# Side-chain chemistry at a minibinder interface with UPF0102 protein AAW31_03740

The site on UPF0102 protein AAW31_03740 mixes hydrophobic side chains with charged groups and exposed backbone, mostly on strands and loops. A binder has to cover the nonpolar patches while compensating any polar group that it takes away from water. Here an 88-residue minibinder is mutated against that surface. All structures and binding outcomes come from computation, not from experiment.

Target sequence: MKGSDAEHLAALFLQRQHLVLLEKNYRCRFGEIDLIMQEGTSLVFVEVRMRSNNYFGGAAASITTSKQRKLIRAARHYLSRLYTTPPCRFDAVLLTGHHDPEIEWIRDAFGE

Starting binder sequence: MFKEKSKELRERFLKILNEKVEKARKSGASAEETTKALFAASSKLFAEYGLSLEEIVEFLQEVQGEKLTPQQKYFVGALLNAYLKAAQ

Computed backbone of the complex, before any changes:
Amino acid sequence: MKGSDAEHLAALFLQRQHLVLLEKNYRCRFGEIDLIMQEGTSLVFVEVRMRSNNYFGGAAASITTSKQRKLIRAARHYLSRLYTTPPCRFDAVLLTGHHDPEIEWIRDAFGE
Amino acid sequence: MFKEKSKELRERFLKILNEKVEKARKSGASAEETTKALFAASSKLFAEYGLSLEEIVEFLQEVQGEKLTPQQKYFVGALLNAYLKAAQ
């Protein structure tokens, strides 16, 4: 399964949970964000992760400190384009499998 | 929805969106205050065109697919949430 397919499936899943999609694959000089969603008045920055199986029981699902820092910097760049300061959070969506992946949505996957 | 009416509705909605967002930027109005003003103005517009709630949601989703600034997208998203909540 390609990364773009995983991002598409994650977006559809979150939209069924009544989140609004604002951006896909947001890129800036500080990093990139897979999905930028909106739940109510809150911005939700989403990291989409793929796994072929649960070989390590999800151990590979952890977002490294380096990746977290890049995500935070990219989110701050996105927020700098707004004159408002909406609440925000970082979520993760984990897809496991190939043709009909299991989807796990982790709210508030990491802080800042 | 007819192409001509759809284009006219879109142009009028984007004008309202631009006006409310710019006014909020200049006045420092909160996102909540701005969303309320946008909801009031847009509901009058949508009523003029006889849109059902489903049609309003579909329209706003189409607008989200257009080239908007991040601030405009945020307020369209907030407006979408307001219309969905009003249906409950």
């Amino acid at each position: 399964m390609k990364g773009s397919d995983a991002e598409h499936l994650a977006a559809l899943f979150l939209q069924r949970q009544h989140l609004v999609l604002l951006e896909k694959n947001y890129r800036c000089r500080f990093g990139e964000i897979d999905l930028i969603m909106q739940e109510g008045t809150s911005l939700v920055f989403v990291e989409v992760r793929m796994r072929s199986n649960n070989y390590f029981g999800g151990a590979a699902a952890s977002i490294t400190t380096s990746k977290q820092r890049k995500l935070i910097r990219a989110a701050r760049h996105y927020l700098s384009r707004l004159y408002t300061t909406p609440p925000c959070r970082f979520d993760a969506v984990l897809l496991t499998g190939h043709h009909d992946p299991e989807i796990e949505w982790i709210r508030d996957a990491f802080g800042e | 929805m007819f192409k001509e009416k759809s284009k006219e509705l879109r142009e009028r909605f984007l004008k309202i969106l631009n006006e409310k967002v710019e006014k909020a930027r200049k006045s420092g109005a909160s996102a909540e205050e701005t969303t309320k003003a946008l909801f009031a103005a847009s509901s009058k517009l949508f009523a003029e065109y006889g849109l059902s709630l489903e049609e309003i949601v579909e329209f706003l989703q189409e607008v989200q697919g257009e080239k908007l600034t991040p601030q405009q997208k945020y307020f369209v998203g907030a407006l979408l949430n307001a219309y969905l909540k009003a249906a409950q």

The starting binder makes most of its contacts through helix 4, while helix 1 reaches target Tyr83. Each mutant is built on the running best and compared with it. Mutations always belong to the binder, and target residues are marked as such.

## 1. Binder positions 25 and 80

With Arg25 to His and Leu80 to Tyr, the mutant is predicted to bind far more weakly. Beforehand, Arg25 in helix 1 rests against target Tyr83, and Leu80 in helix 4 against target Val20. The mutant cannot be placed reliably, so its contacts are unknown. A shorter side chain at 25 or a bulkier one at 80 could be responsible.

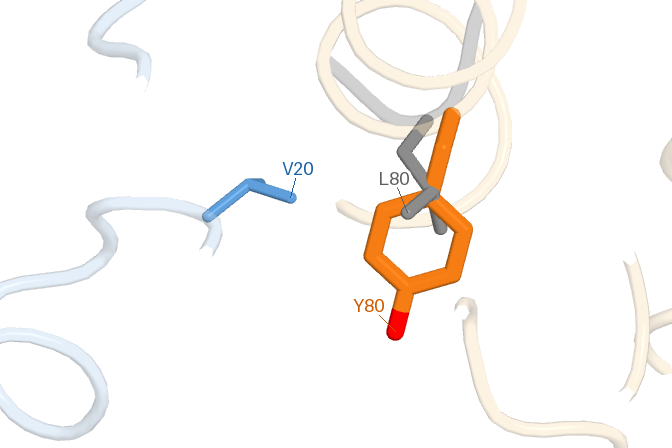
Leu80 to Tyr beside target Val20, with the old side chain in gray, the new one in orange and the target's residues in blue. These views use one predicted model apiece and draw its polar contacts as dashes; some don't hold up in repeat predictions, and the text doesn't count them.

## 2. Binder positions 71 and 74

Gln71 to Leu together with Tyr74 to Ser sends computed binding down steeply. In helix 4, Gln71 hydrogen bonds to target Tyr83 and Thr84. Tyr74 lies against target Gln38, Thr41, Leu43 and Pro86 and bonds to the backbone of target Thr41. No dependable model of the complex emerges, plausibly because leucine lacks the amide and serine lacks the ring.

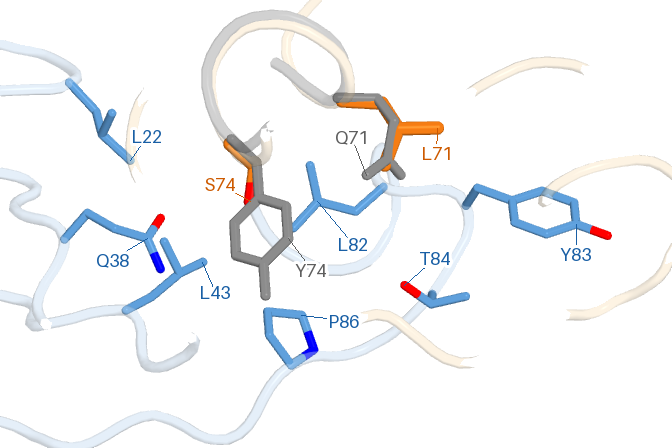
Gln71 to Leu and Tyr74 to Ser, with target Gln38, Leu43, Tyr83, Thr84 and Pro86.

## 3. Binder position 80

Leu80 to Trp alone gives a much poorer predicted binder. Leucine's contact with target Val20 gives way to an uncertain docking arrangement. Both side chains are hydrophobic, so size or shape is the likely problem, as it may be for tyrosine in mutant 1.

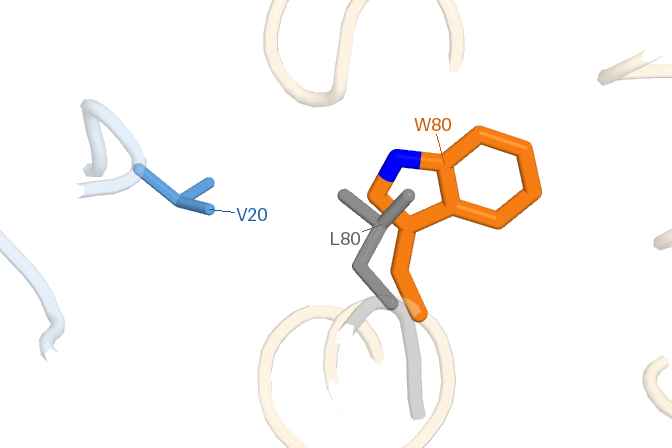
Leu80 to Trp beside target Val20.

## 4. Binder position 84

The Leu84 to Tyr mutant is predicted to bind more tightly. Neither side chain at this helix 4 position touches the target consistently, so direct contact does not explain the gain. Elsewhere, binder Gln64 reaches target Val20 and the backbone of binder Arg25 bonds to target Tyr83, while binder Asn81 loses its bond to target Gly40. This mutant becomes the running best.

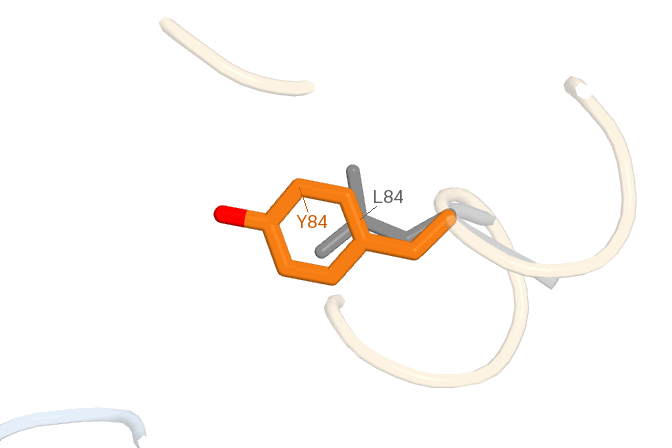
Leu84 to Tyr, with no target residue near enough to be drawn.

## 5. Binder position 24

Ala24 to Tyr is predicted to be harmful. This helix 1 alanine only grazes target Tyr83, whereas tyrosine presses against it and hydrogen bonds to target Thr84. However, binder Val21 and Arg25 lose their backbone bonds to target Tyr83, and binder Gln71 its bond to the backbone of target Thr84. The added ring seems to disrupt more than it contributes.

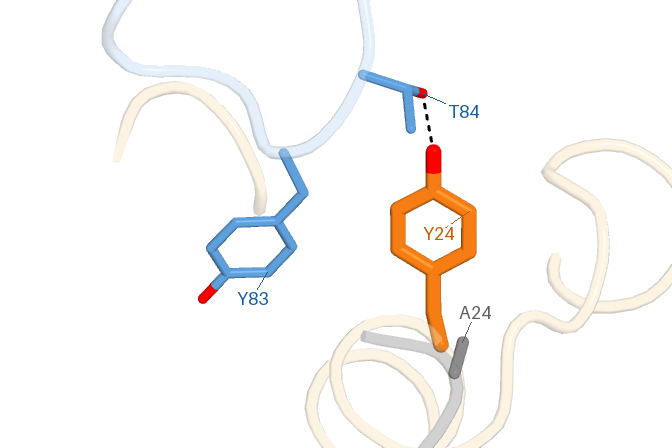
Ala24 to Tyr with target Tyr83 and Thr84.

## 6. Binder positions 70 and 71

Computed binding goes down sharply with Pro70 to Asp and Gln71 to His. In helix 4, aspartate trades proline's packing against target Tyr78 and Arg81 for a salt bridge to that arginine, but sits near the like charge of target Glu23. Histidine keeps the bond to the backbone of target Tyr83 but loses target Thr84. Repulsion, lost hydrogen bonds or both may outweigh the salt bridge.

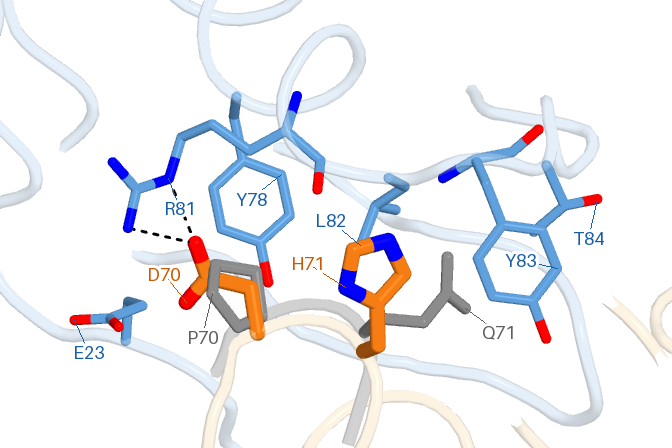
Pro70 to Asp and Gln71 to His, with target Glu23, Tyr78, Arg81, Tyr83 and Thr84.

## 7. Binder positions 29 and 32

Ala29 to Leu with Glu32 to Asp is predicted to be harmless. Neither the loop residue at 29 nor the helix 2 residue at 32 engages the target consistently, before or after. The running best is unchanged.

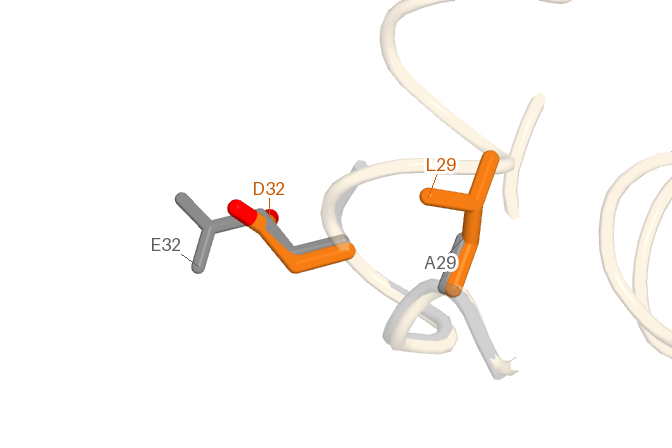
Ala29 to Leu and Glu32 to Asp, with no target residue within drawing range.

## 8. Binder positions 2 and 81

Phe2 to Pro and Asn81 to His yield a better predicted binder. Position 2, in a loop, stays off the interface. In helix 4, Asn81 merely touches target Gly40, whereas histidine also meets target Glu39 and bonds to the backbone of target Gly40. A ring that can both pack and hydrogen bond plausibly suits this loop, though neither mutation is tested alone.

Binder Ala31 and Gln88 also reach target Thr41 and His18, respectively, while some packing by binder Gln64, Pro70 and Gln71 is lost. Both mutations join the running best.

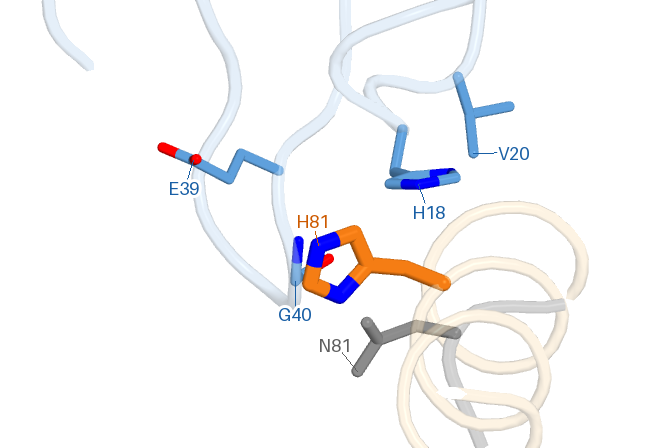
Asn81 to His with target His18, Val20, Glu39 and Gly40.

## 9. Binder positions 31 and 84

Ala31 to Val with Tyr84 to His leaves computed binding essentially level. Position 31 in helix 2 switches from target Thr41 to target Thr84. Binder Tyr84 by now lies against target His18 and Val20, contacts that histidine gives up. Binder Leu80 and His81 also lose contacts, perhaps offset by renewed packing from binder Gln64, Pro70 and Gln71. Neither mutation is kept.

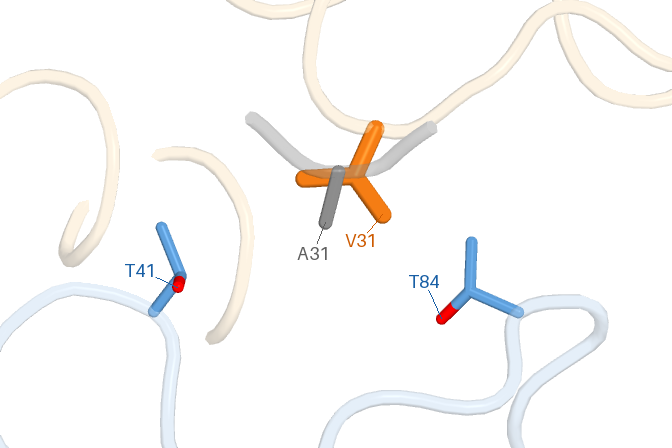
Ala31 to Val with target Thr41 and Thr84.

## 10. Binder positions 73 and 78

Combining Lys73 to Ile with Ala78 to Lys is predicted to be very harmful. In helix 4, Lys73 forms a salt bridge with target Glu23 and bonds to the backbone of target Leu22, while Ala78 skims target Gln38 and Gly40. The mutant's position on the target is unresolved. Isoleucine cannot make lysine's polar interactions, and a long side chain at 78 may lack room.

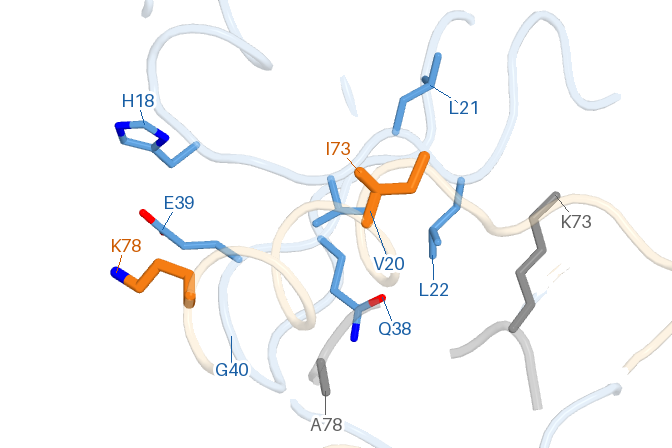
Lys73 to Ile and Ala78 to Lys, overlaid on the earlier design's pose, with target Leu22, Gln38 and Gly40.

## 11. Binder positions 34 and 75

Thr34 to Ser and Phe75 to Leu make no appreciable difference to computed binding. These positions, in helices 2 and 4, lack persistent target contacts in either design. Binder Val21 gains target Tyr83, while binder Ala31 loses target Thr41 and binder Gln71 loses target Leu82. The pair is not carried forward.

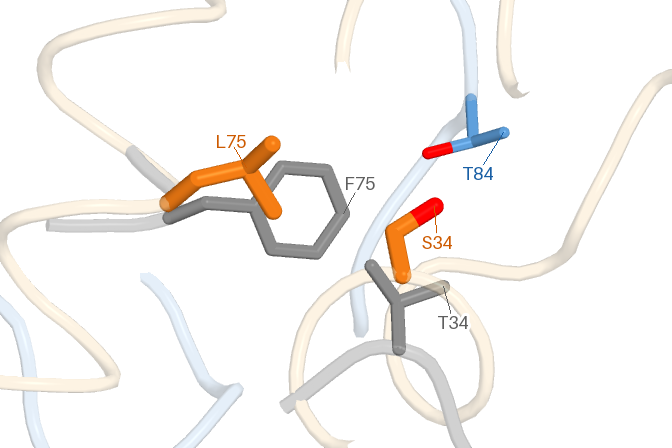
Thr34 to Ser and Phe75 to Leu near target Thr84.

## 12. Binder position 32

Glu32 to Ser is predicted to be harmless. Glutamate only brushes target Thr41 and serine makes no lasting contact, suggesting that the charge is dispensable. Binder Phe75 gains target Thr84 as binder Ala31 loses target Thr41. The running best keeps Glu32.

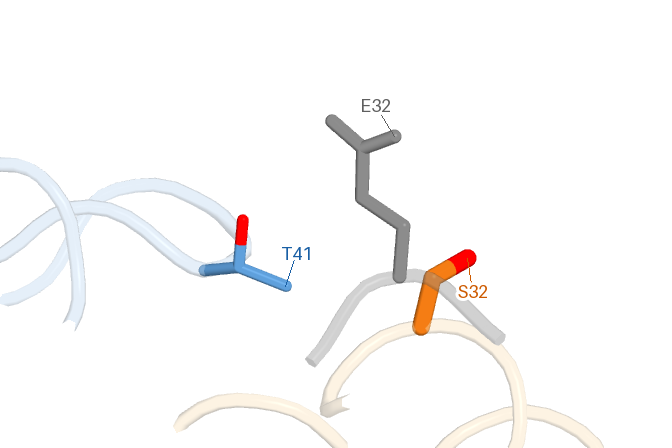
Glu32 to Ser near target Thr41.

## 13. Binder positions 75 and 80

The mutant carrying Phe75 to Gln and Leu80 to Phe is a far poorer predicted binder. Phe75 has no regular target partner in the running best, while Leu80 meets target Val20, and the new complex is too uncertain to interpret. The result fits a poor tolerance for aromatic rings at 80, although polar glutamine at 75 may contribute.

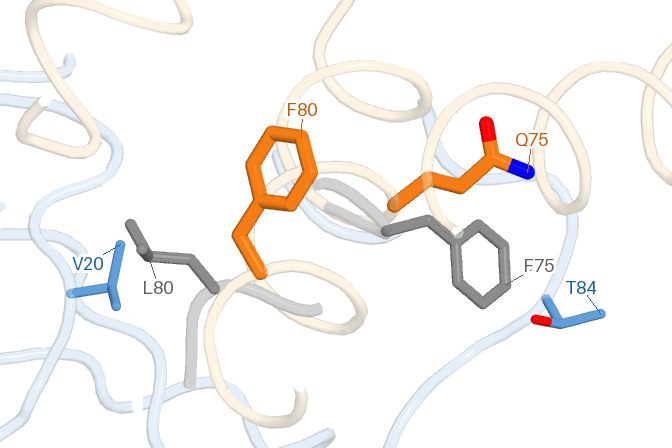
Phe75 to Gln and Leu80 to Phe, with target Val20 and Thr84.

## 14. Binder position 71

With Gln71 to Arg alone, computed binding goes down a long way. Glutamine touches target Leu82 and Tyr83 and bonds to the latter's backbone, whereas arginine retains only the packing against target Tyr83. Arginine can donate hydrogen bonds, so glutamine's length and neutral amide probably matter more than polarity alone.

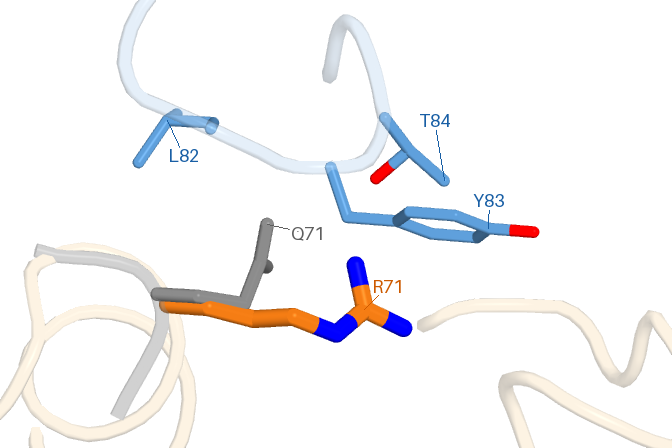
Gln71 to Arg with target Leu82, Tyr83 and Thr84.

## 15. Binder positions 71 and 74

Gln71 to Ile with Tyr74 to Phe is predicted to bind much more weakly. Both replacements preserve their packing partners, but the side-chain bonds to the backbones of target Tyr83 and Thr41 disappear. Binder His81 and Tyr84 lose contacts too. Nonpolar contact apparently cannot replace these hydrogen bonds, though the cost cannot be divided between the mutations.

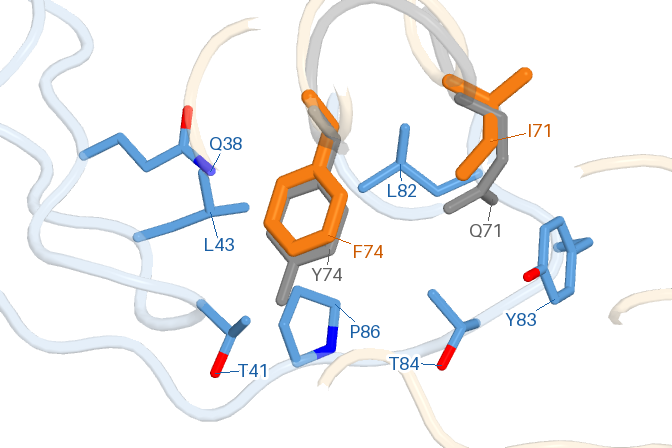
Gln71 to Ile and Tyr74 to Phe, with target Gln38, Thr41, Leu43, Leu82, Tyr83 and Pro86.

## 16. Binder position 88

After Gln88 to Thr, computed binding holds roughly steady. The C-terminal glutamine hydrogen bonds to target His18, which the shorter threonine scarcely reaches. This bond seems to add little, perhaps because a mobile chain end is equally well satisfied by water. Gln88 stays.

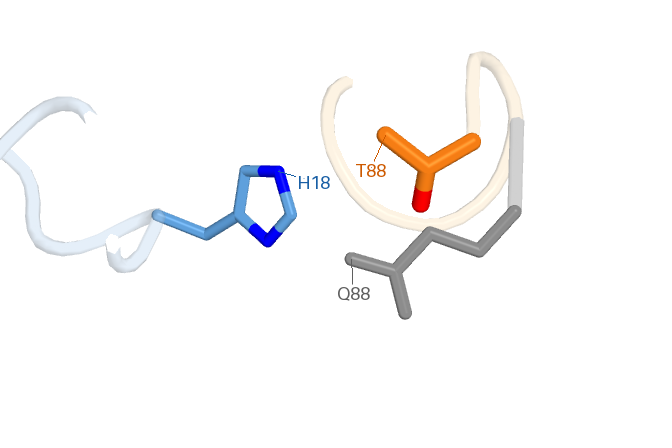
Gln88 to Thr beside target His18.

## 17. Binder position 32

Glu32 to Ile is predicted to be strongly harmful. Glutamate's glancing contact with target Thr41 disappears, binder Ala31 loses that residue too, and binder Tyr84 leaves target His18, whose backbone now bonds to binder His81. These shifts do not clearly explain so large a drop. Since aspartate and serine are tolerated, a branched hydrophobic residue may disturb this part of helix 2.

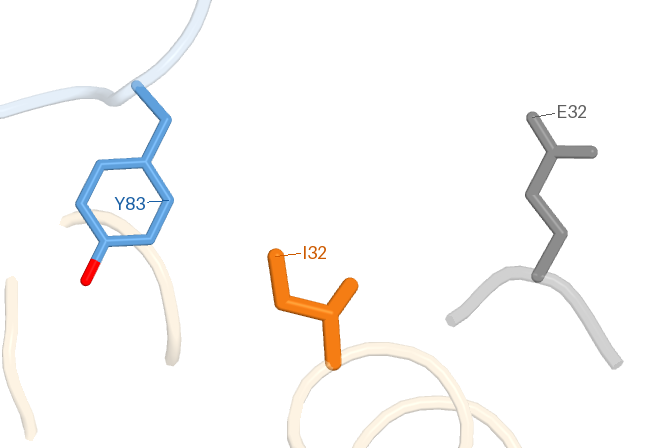
Glu32 to Ile near target Tyr83, with the old binder overlaid on the new pose.

## 18. Binder positions 34 and 76

With Thr34 to Ser and Val76 to Thr, the mutant is predicted to bind more tightly. Ser34 comes just within reach of target Thr84, while position 76 in helix 4 remains off the interface. Binder Val21 gains target Tyr83, binder Phe75 gains target Thr84, and binder Ala31 moves from target Thr41 to target Pro86.

The helices may settle differently against the target. Ser34 brings no gain in mutant 11, but neither mutation is isolated. Both enter the running best.

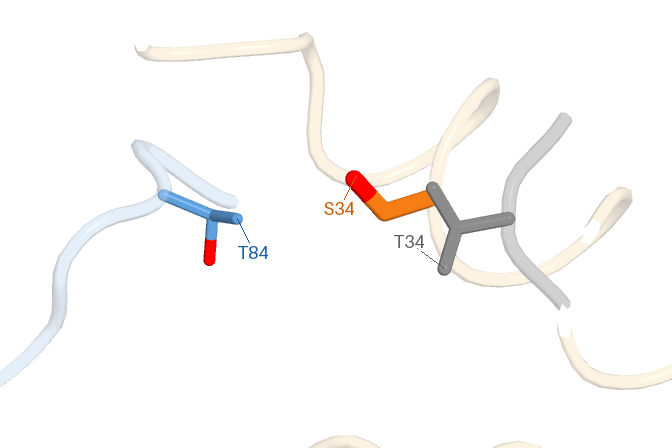
Thr34 to Ser near target Thr84.

## 19. Binder positions 77 and 84

Gly77 to Asp plus Tyr84 to Phe makes a much poorer predicted binder. Gly77 in helix 4 passes close to target Val20 and Gln38, and binder Tyr84 covers target His18 and Val20. No trustworthy arrangement is found for the mutant. A carboxylate may be crowded where glycine fits, although loss of the tyrosine hydroxyl could also matter.

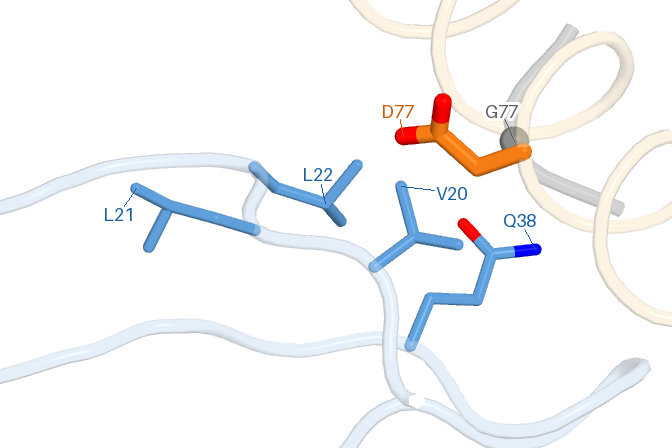
Gly77 to Asp with target Val20, Leu21, Leu22 and Gln38.

## The final design

Mutant 18 is the overall best and is predicted to bind far more tightly than the starting binder, with a confidently modelled interface. It carries Phe2 to Pro, Thr34 to Ser, Val76 to Thr, Asn81 to His and Leu84 to Tyr.

Final binder sequence: MPKEKSKELRERFLKILNEKVEKARKSGASAEESTKALFAASSKLFAEYGLSLEEIVEFLQEVQGEKLTPQQKYFTGALLHAYYKAAQ

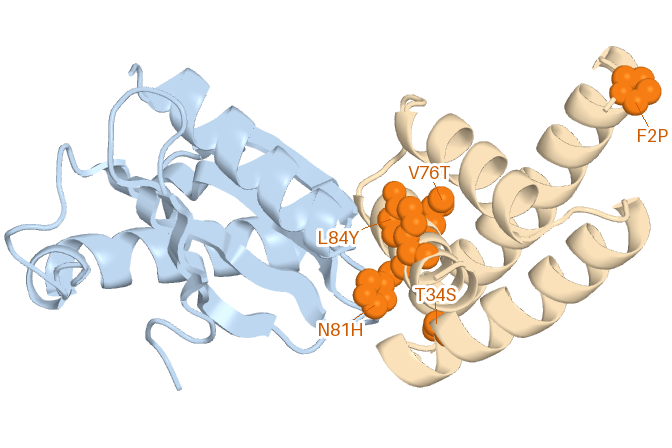
The final complex, with the target in pale blue, the binder in pale orange and side chains that differ from the start as orange spheres.

## What the target wants from a binder

The predictions favor a helix that combines close packing with hydrogen bonds to the target's exposed backbone. They favor glutamine at binder position 71, bonding to target Tyr83 and Thr84, and a mid-sized aliphatic leucine at 80, against target Val20. Paired mutations also support tyrosine at 74, with its ring against target Leu43 and Pro86 and its hydroxyl toward target Thr41, and lysine at 73, near target Leu22 and Glu23.

Histidine at 81, against target Glu39 and Gly40, and tyrosine at 84, over target His18 and Val20, extend the modelled interface. Ser34 and Thr76 are favored as a pair, probably through indirect effects.

The predictions argue against aromatic rings at 24 and 80, isoleucine at 32 and replacing Gln71. Less certainly, they disfavor an acid at 70 and large or charged side chains at 77 and 78. A new contact is not enough if it costs the hydrogen bonds already in place.